# Designing a minibinder against a bacterial DUF192 domain-containing protein

The target is a bacterial DUF192 domain-containing protein.

Target sequence: MVGTSGDYLVAFNRSRQREIAAKVLKAEDYQSRSQGLLGKGAMDPQEGLWIIPCPMIHTFFMKFAIDVLFLNRDLKVVRVMENLRPWRLSPWVFKAHSVLELAAGTVGGLTCVGDQIEIR

Starting binder: QAVRSLSRDLKLPIPFLKRMSKVIQKYFDKNGDKPSFEEGEKLLEEEFKDKPKFYKLFKKLVALAKKNQ

Structure prediction before any mutation:
């Protein structure tokens, strides 16, 4: 519960030299990947969830729309989905290894397929 | 958002996800808007009540969706 943990990562677009989000959590264990954003009421503009591994996402039972970056193993963007609404299923993205889920509007046309992402 | 469909740990098979998607799309086509949480739960429960393996997955998904973060 100790809310000041050092678990937050920063997602940065190296290709465009722009910070994407500064409150990114990594979901790589079974429970965090299973939970995802379910139960969450809203997402602040600086929040992100980086889910690994993950080639496809869904938004069933979610309460808000999100922006999604599908990333390959090198963290290069291979697919962008802006304003993915609740109750939807993404395509299966074969080249993706992980996804970065962001507050809707965060991408804003500023991160594109082929961009190199850093998450530290 | 729920965890990805092919996580080995949760094992959300593609047919399960596609079935949910079809049910929700039918609702959207008929009503012009997405269901509420409760409406979605009811629709999907009715769809899966006679499909035991999918019903188990559906109940797990709903439980995760009802947890607070």
């Amino acid at each position: 519960m100790v809310g000041t943990s050092g678990d937050y990562l920063v997602a940065f677009n190296r290709s465009r030299q722009r910070e994407i989000a500064a409150k990114v959590l990594k979901a790589e264990d079974y429970q965090s990947r299973s939970q995802g954003l379910l139960g969450k009421g809203a997402m602040d503009p600086q929040e992100g969830l980086w889910i690994i591994p993950c080639p496809m996402i869904h938004t069933f039972f979610m309460k808000f729309a999100i922006d999604v970056l599908f990333l390959n193993r090198d963290l290069k963007v291979v697919r962008v989905m802006e304003n993915l609404r609740p109750w939807r299923l993404s395509p299966w993205v074969f080249k993706a290894h992980s996804v970065l889920e962001l507050a809707a509007g965060t991408v804003g046309g500023l991160t594109c397929v082929g961009d190199q992402i850093e998450i530290r | 958002q729920a965890v990805r469909s092919l996580s080995r740990d949760l094992k959300l098979p593609i047919p399960f996800l596609k079935r949910m998607s079809k049910v929700i799309q039918k609702y959207f086509d008929k009503n012009g808007d997405k269901p509420s949480f409760e409406e979605g739960e009811k629709l999907l429960e009715e769809e899966f009540k006679d499909k035991p393996k999918f019903y188990k997955l559906f109940k797990k998904l709903v439980a995760l969706a009802k947890k607070n973060q």

All structures and binding outcomes here are computed predictions, not measurements.

## Variant 1

The starting binder, our first lead, receives Ser36 to Asn and Leu61 to Phe. The prediction, in short: likely no change. Loop position 36 only grazes target Trp87 with either residue. In helix 3, binder Leu61 rests against target His58 and Phe61, and the larger ring also reaches target Leu38 and Phe60. However, the binder shifts and its Leu64 and Ala65 lose packing, which may cancel the gain. Neither change is kept.

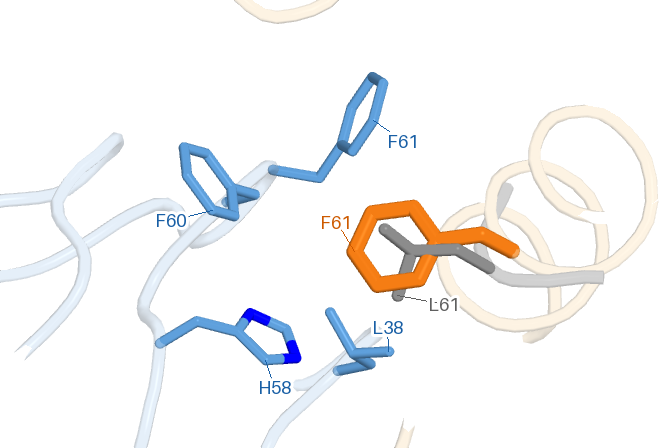
Binder Leu61 to Phe, with the old side chain gray, the new one orange, and target Leu38, His58, Phe60 and Phe61 blue. Dashes in these pictures mark polar contacts in a single prediction; the text goes by what most predictions agree on, which may be fewer bonds.

## Variant 2

After Asp9 to Glu, Ile14 to Val and Phe58 to Arg, predicted binding is worse than that of the current lead. In helix 1, binder Asp9 originally forms a salt bridge with target Arg33, and Ile14 meets target Met56. Binder Phe58, in helix 3, brushes target Phe61. The variant cannot be placed reliably, so contacts cannot identify the cause, and the lead stands.

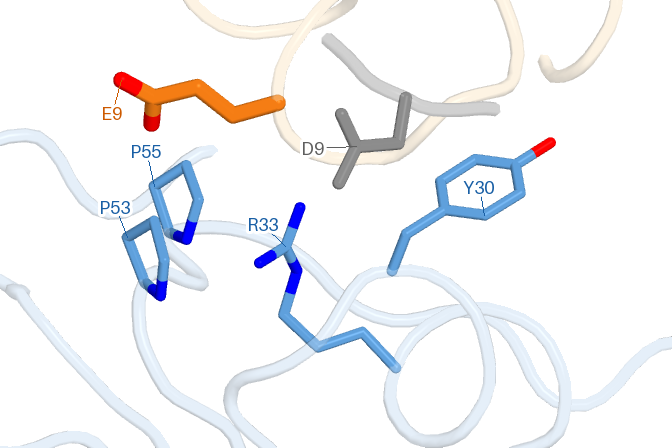
Binder Asp9 to Glu, overlaid on the earlier pose, with target Tyr30, Arg33, Pro53 and Pro55.

## Variant 3

One would expect Glu41 to Leu, Leu61 to Phe and Gln69 to Leu together to weaken binding greatly. In the lead, binder Glu41 skims target Phe61, and the terminal Gln69 hydrogen-bonds to the backbone of target Leu38, which a leucine side chain cannot do. Phenylalanine at 61 is tolerated in variant 1, so suspicion falls on the new leucines, although no dependable structure confirms this. The changes are dropped.

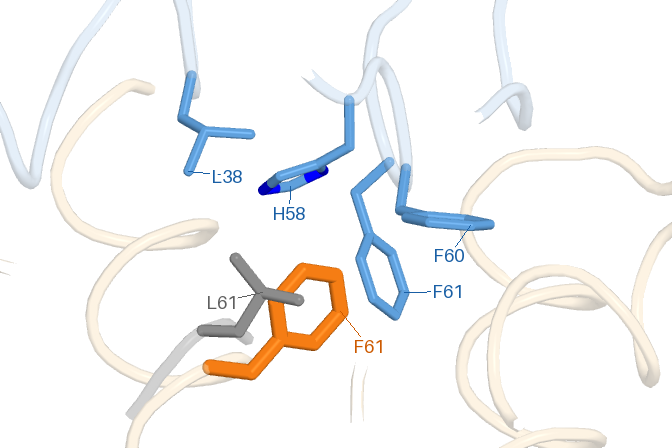
Binder Leu61 to Phe, overlaid on the earlier pose, with target Leu38, His58, Phe60 and Phe61.

## Variant 4

For Leu17 to Lys, Pro35 to Lys and Leu44 to Ile, the prediction is much worse binding. The original residues touch target Leu89, Trp87 and Phe61, respectively. Charged lysines plausibly suit such hydrophobic partners poorly, but the variant's placement is uncertain and no change is tested alone. The lead stands.

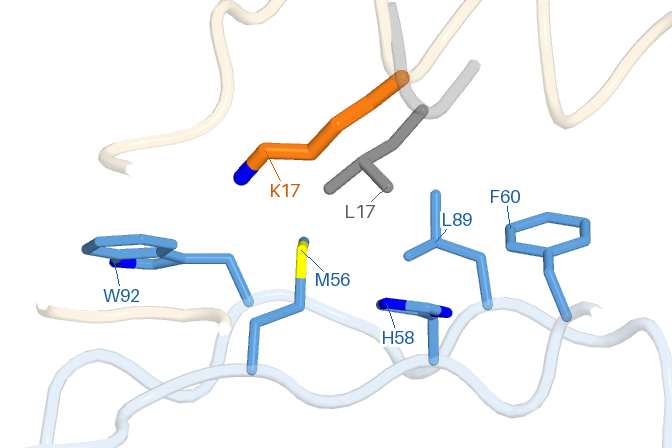
Binder Leu17 to Lys, overlaid on the earlier pose, with target Met56, His58, Phe60, Leu89 and Trp92.

## Variant 5

After Pro35 to Ile, predicted binding is far better than that of the current lead. Both loop residues lie against target Trp87 and hydrogen-bond to it through the backbone. The binder shifts: its Asp33 gains a salt bridge to target Arg85, its Asp9 loses the bridge to target Arg33, and its Ile14 and Lys34 lose packing. Isoleucine may free the loop to settle better while keeping a hydrophobic surface against the tryptophan. This variant becomes the lead.

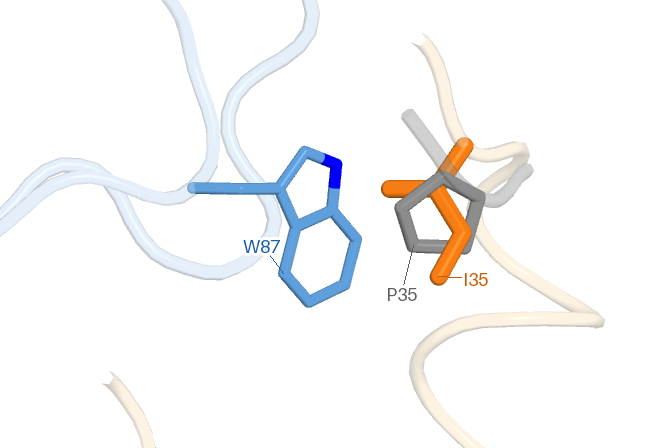
Binder Pro35 to Ile beside target Trp87.

## Variant 6

With Asp9 to His, Phe37 to Met and Leu44 to His, one would expect weaker binding than the current lead's. Binder position 9 loses its contact with target Pro53. In helix 2, Met37 still meets target Phe61, but His44 leaves that ring for target Trp87. The more polar histidine may serve this hydrophobic patch less well, though its effect is not isolated. None is kept.

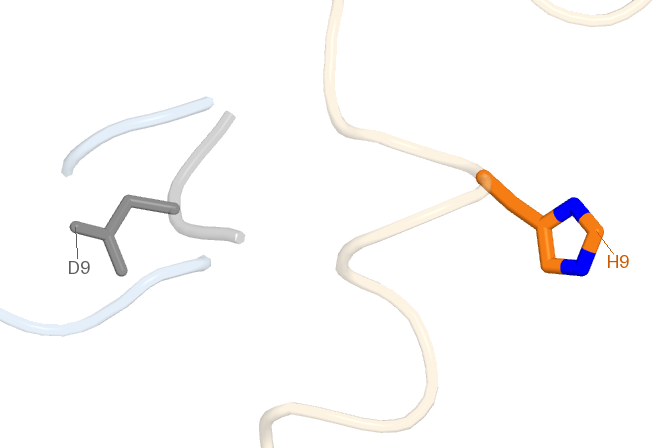
Binder Asp9 to His, with the old binder overlaid on the new pose and no target residue near enough to draw.

## Variant 7

The short prediction for Arg4 to Phe: likely no change. Binder Arg4, in the N-terminal loop, has no stable partner, and phenylalanine only brushes target Tyr30 and Arg33 as the binder shifts. The ring probably buries too little surface to matter, and Arg4 stays.

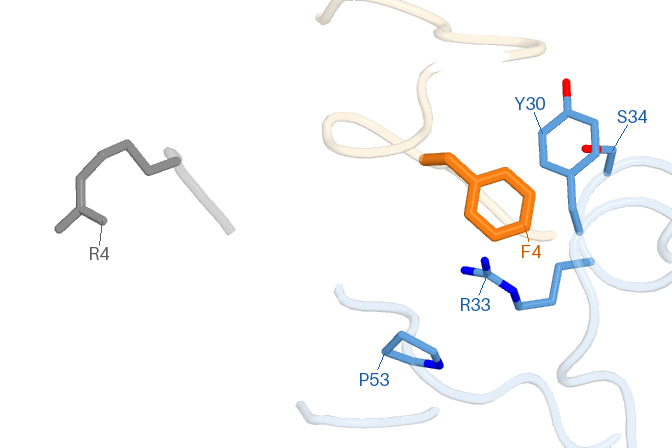
Binder Arg4 to Phe, with the old binder overlaid on the new pose, near target Tyr30, Arg33, Ser34 and Pro53.

## Variant 8

After Leu17 to Pro and Leu64 to Arg, modelled binding is far worse than that of the current lead. Binder Leu17 sits against target His58 and Leu89, whereas proline makes only glancing contacts and may distort helix 1. In helix 3, Arg64 lies along target Ser34, Gln35 and Leu38 but loses the backbone hydrogen bond to Gln35. Either change could be responsible, and both are dropped.

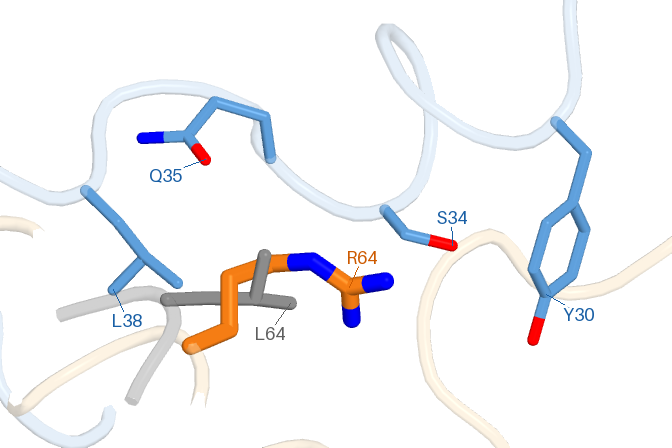
Binder Leu64 to Arg with target Tyr30, Ser34, Gln35 and Leu38.

## Variant 9

One would expect the variant with Asp33 to Met and Phe37 to Ser to bind more weakly than the current lead. Methionine cannot keep the binder loop's salt bridge to target Arg85, and the small, polar serine gives up the packing against target Phe61. Binder Asp9 regains its bridge to target Arg33, apparently without compensating. The lead stands.

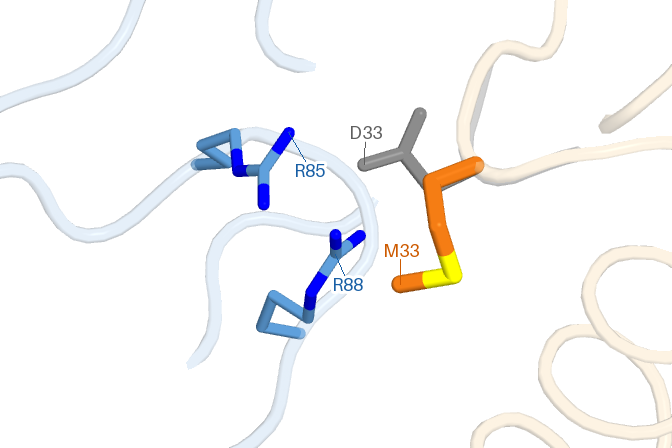
Binder Asp33 to Met with target Arg85 and Arg88.

## Variant 10

For Leu64 to Gln, the prediction is essentially no change. Glutamine trades packing against target Ser34 for a hydrogen bond to it, and the backbone bond to target Gln35 survives. This polar patch seems to accept either chemistry. Binder Leu64 stays.

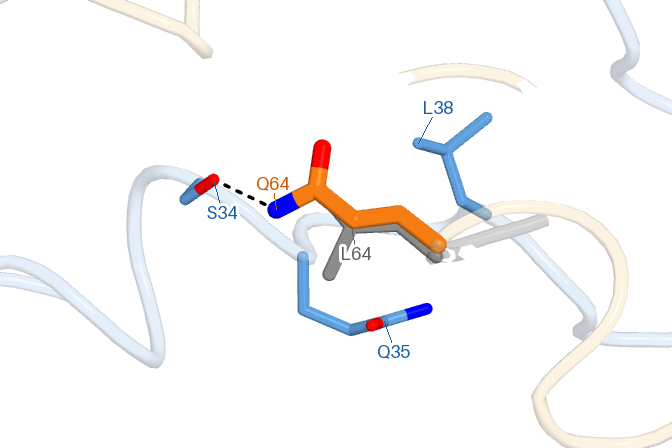
Binder Leu64 to Gln with target Ser34, Gln35 and Leu38.

## Variant 11

After Phe28 to Trp and Lys34 to Arg, predicted binding is on par with that of the current lead. Either ring at position 28, in helix 1, contacts target Trp87 and Arg88, while loop position 34 has no lasting partner. Elsewhere, gains and losses may balance, with the salt bridge to target Arg85 giving way to one with target Arg33. The lead is unchanged.

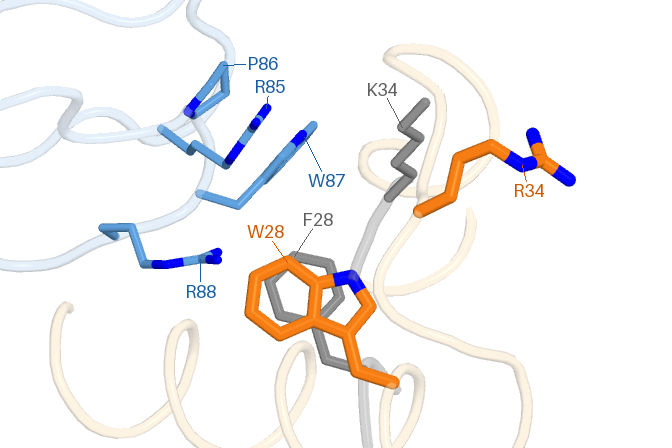
Binder Phe28 to Trp and Lys34 to Arg with target Arg85, Pro86, Trp87 and Arg88.

## Variant 12

One would expect the Lys34 to Asn variant to bind about as tightly as the current lead. Lysine makes no steady contact and asparagine merely skims target Arg85, suggesting that this side chain contributes little. Binder Lys34 stays.

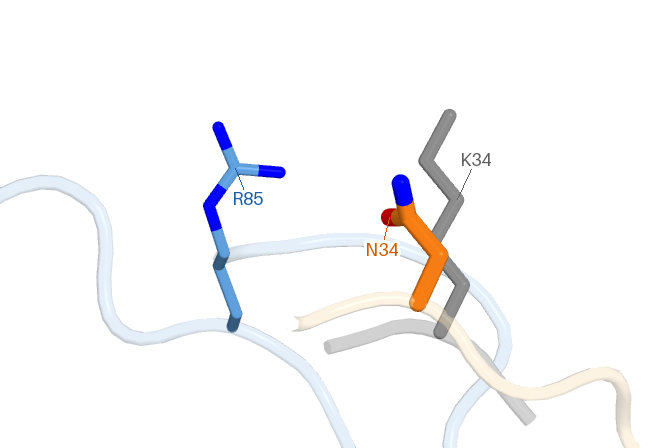
Binder Lys34 to Asn near target Arg85.

## Variant 13

The short prediction for Leu61 to Ala: likely worse binding. Leucine spans target His58 and Phe61, but alanine reaches only Phe61, and the binder shifts. This single change suggests that the site needs hydrophobic bulk, consistent with its earlier tolerance of phenylalanine. Binder Leu61 stays.

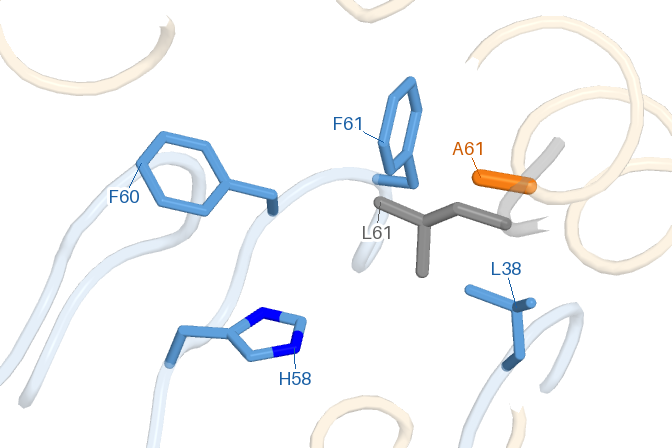
Binder Leu61 to Ala with target Leu38, His58, Phe60 and Phe61.

## Variant 14

After Phe37 to Leu, computed binding is on par with that of the current lead. Leucine preserves the contact with target Phe61 and also reaches target Lys63 and Trp87. Hydrophobic character therefore seems sufficient here without an aromatic ring. The change is not adopted.

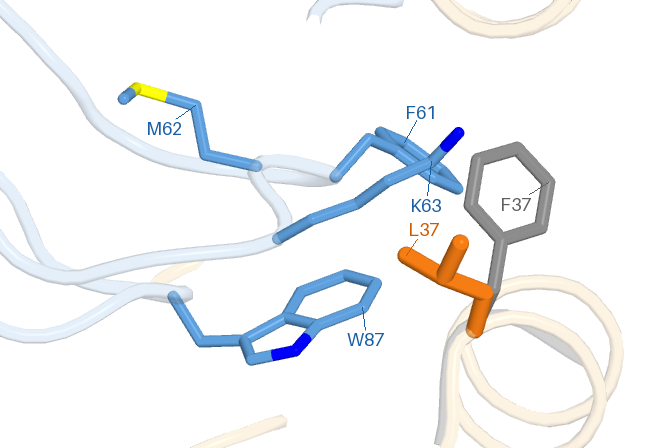
Binder Phe37 to Leu with target Phe61, Met62, Lys63 and Trp87.

## Variant 15

With Arg8 to Lys, Ser21 to Lys and Phe28 to Trp, all in helix 1, one would expect tighter binding than the current lead's. The contacts do not explain why. Binder position 8 remains free, 21 still grazes target Phe60 and Leu89, and 28 still meets target Trp87 and Arg88. Binder Gln69 gains a contact with target Gln35, while binder Ile35 loses its backbone hydrogen bond. Trp28 also appears in the neutral variant 11, so it cannot take sole credit. All three changes carry forward.

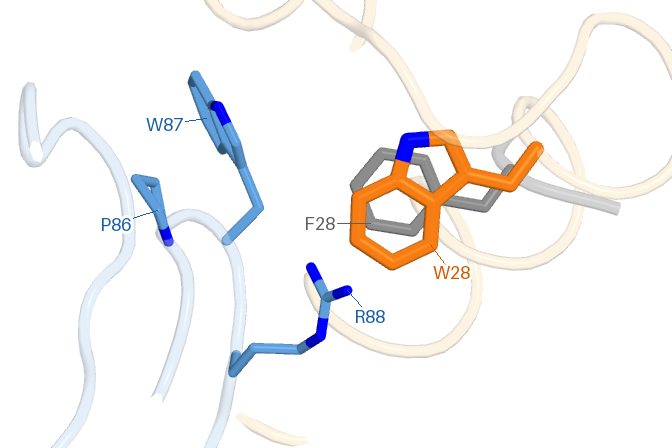
Binder Phe28 to Trp with target Pro86, Trp87 and Arg88.

## Variant 16

For Ser5 to Pro and Pro13 to Tyr, the prediction is better binding. Binder Ser5 touches target Pro55, and proline adds target Pro53. In helix 1, Tyr13 brushes target His58, where proline had no steady partner. Binder Gln1 also gains a hydrogen bond to the backbone of target Leu37, and binder Ile14 meets target Trp92. Stiffening the loop and removing a helical proline may each help, but their effects cannot be separated. Both are kept.

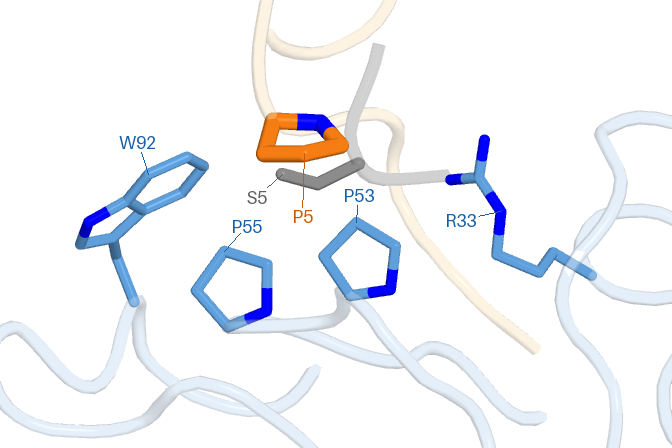
Binder Ser5 to Pro with target Arg33, Pro53, Pro55 and Trp92.

## The final design

Variant 16 is the best overall, with predicted binding far better than the starting binder's. It carries Ser5 to Pro, Arg8 to Lys, Pro13 to Tyr, Ser21 to Lys, Phe28 to Trp and Pro35 to Ile.

Final binder: QAVRPLSKDLKLYIPFLKRMKKVIQKYWDKNGDKISFEEGEKLLEEEFKDKPKFYKLFKKLVALAKKNQ

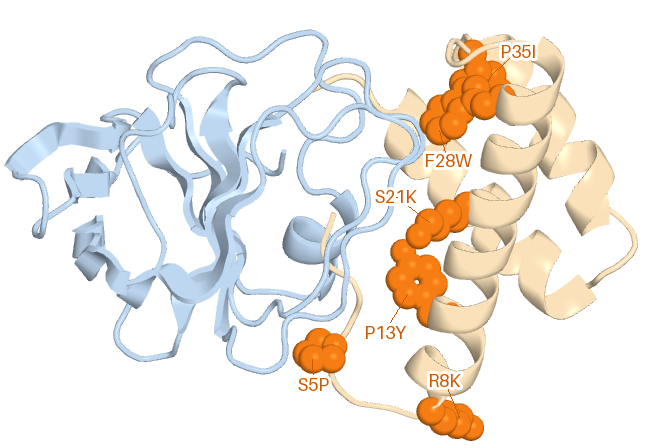
The final complex, with the target pale blue, the binder pale orange and side chains that differ from the start as orange spheres.

## What this target wants

The predictions favor hydrophobic cover for the target's aromatic residues. Binder Phe37, Leu44, Phe58, Leu61, Val62 and Ala65 surround target Phe61, with leucine or phenylalanine acceptable at 37 and 61. Binder Leu17 and Met20 cover target Phe60, and binder Leu10 and Ile14 meet target Trp92. Target Trp87 is held by binder Ile24, Trp28 and Ile35, the last being the only improvement traced to a single change.

At the binder's ends, residues 1 to 3 and Gln69 hydrogen-bond to the target backbone, and Pro5 rests against target prolines. Binder positions 4 and 34 tolerate the substitutions tried, and 64 accepts glutamine.

The predictions disfavor shrinking binder Leu61 to alanine. Less certainly, because these changes come in groups, they also disfavor lysine or proline at 17, lysine at 35, polar residues at 37 and 44, and leucine at 41 or 69.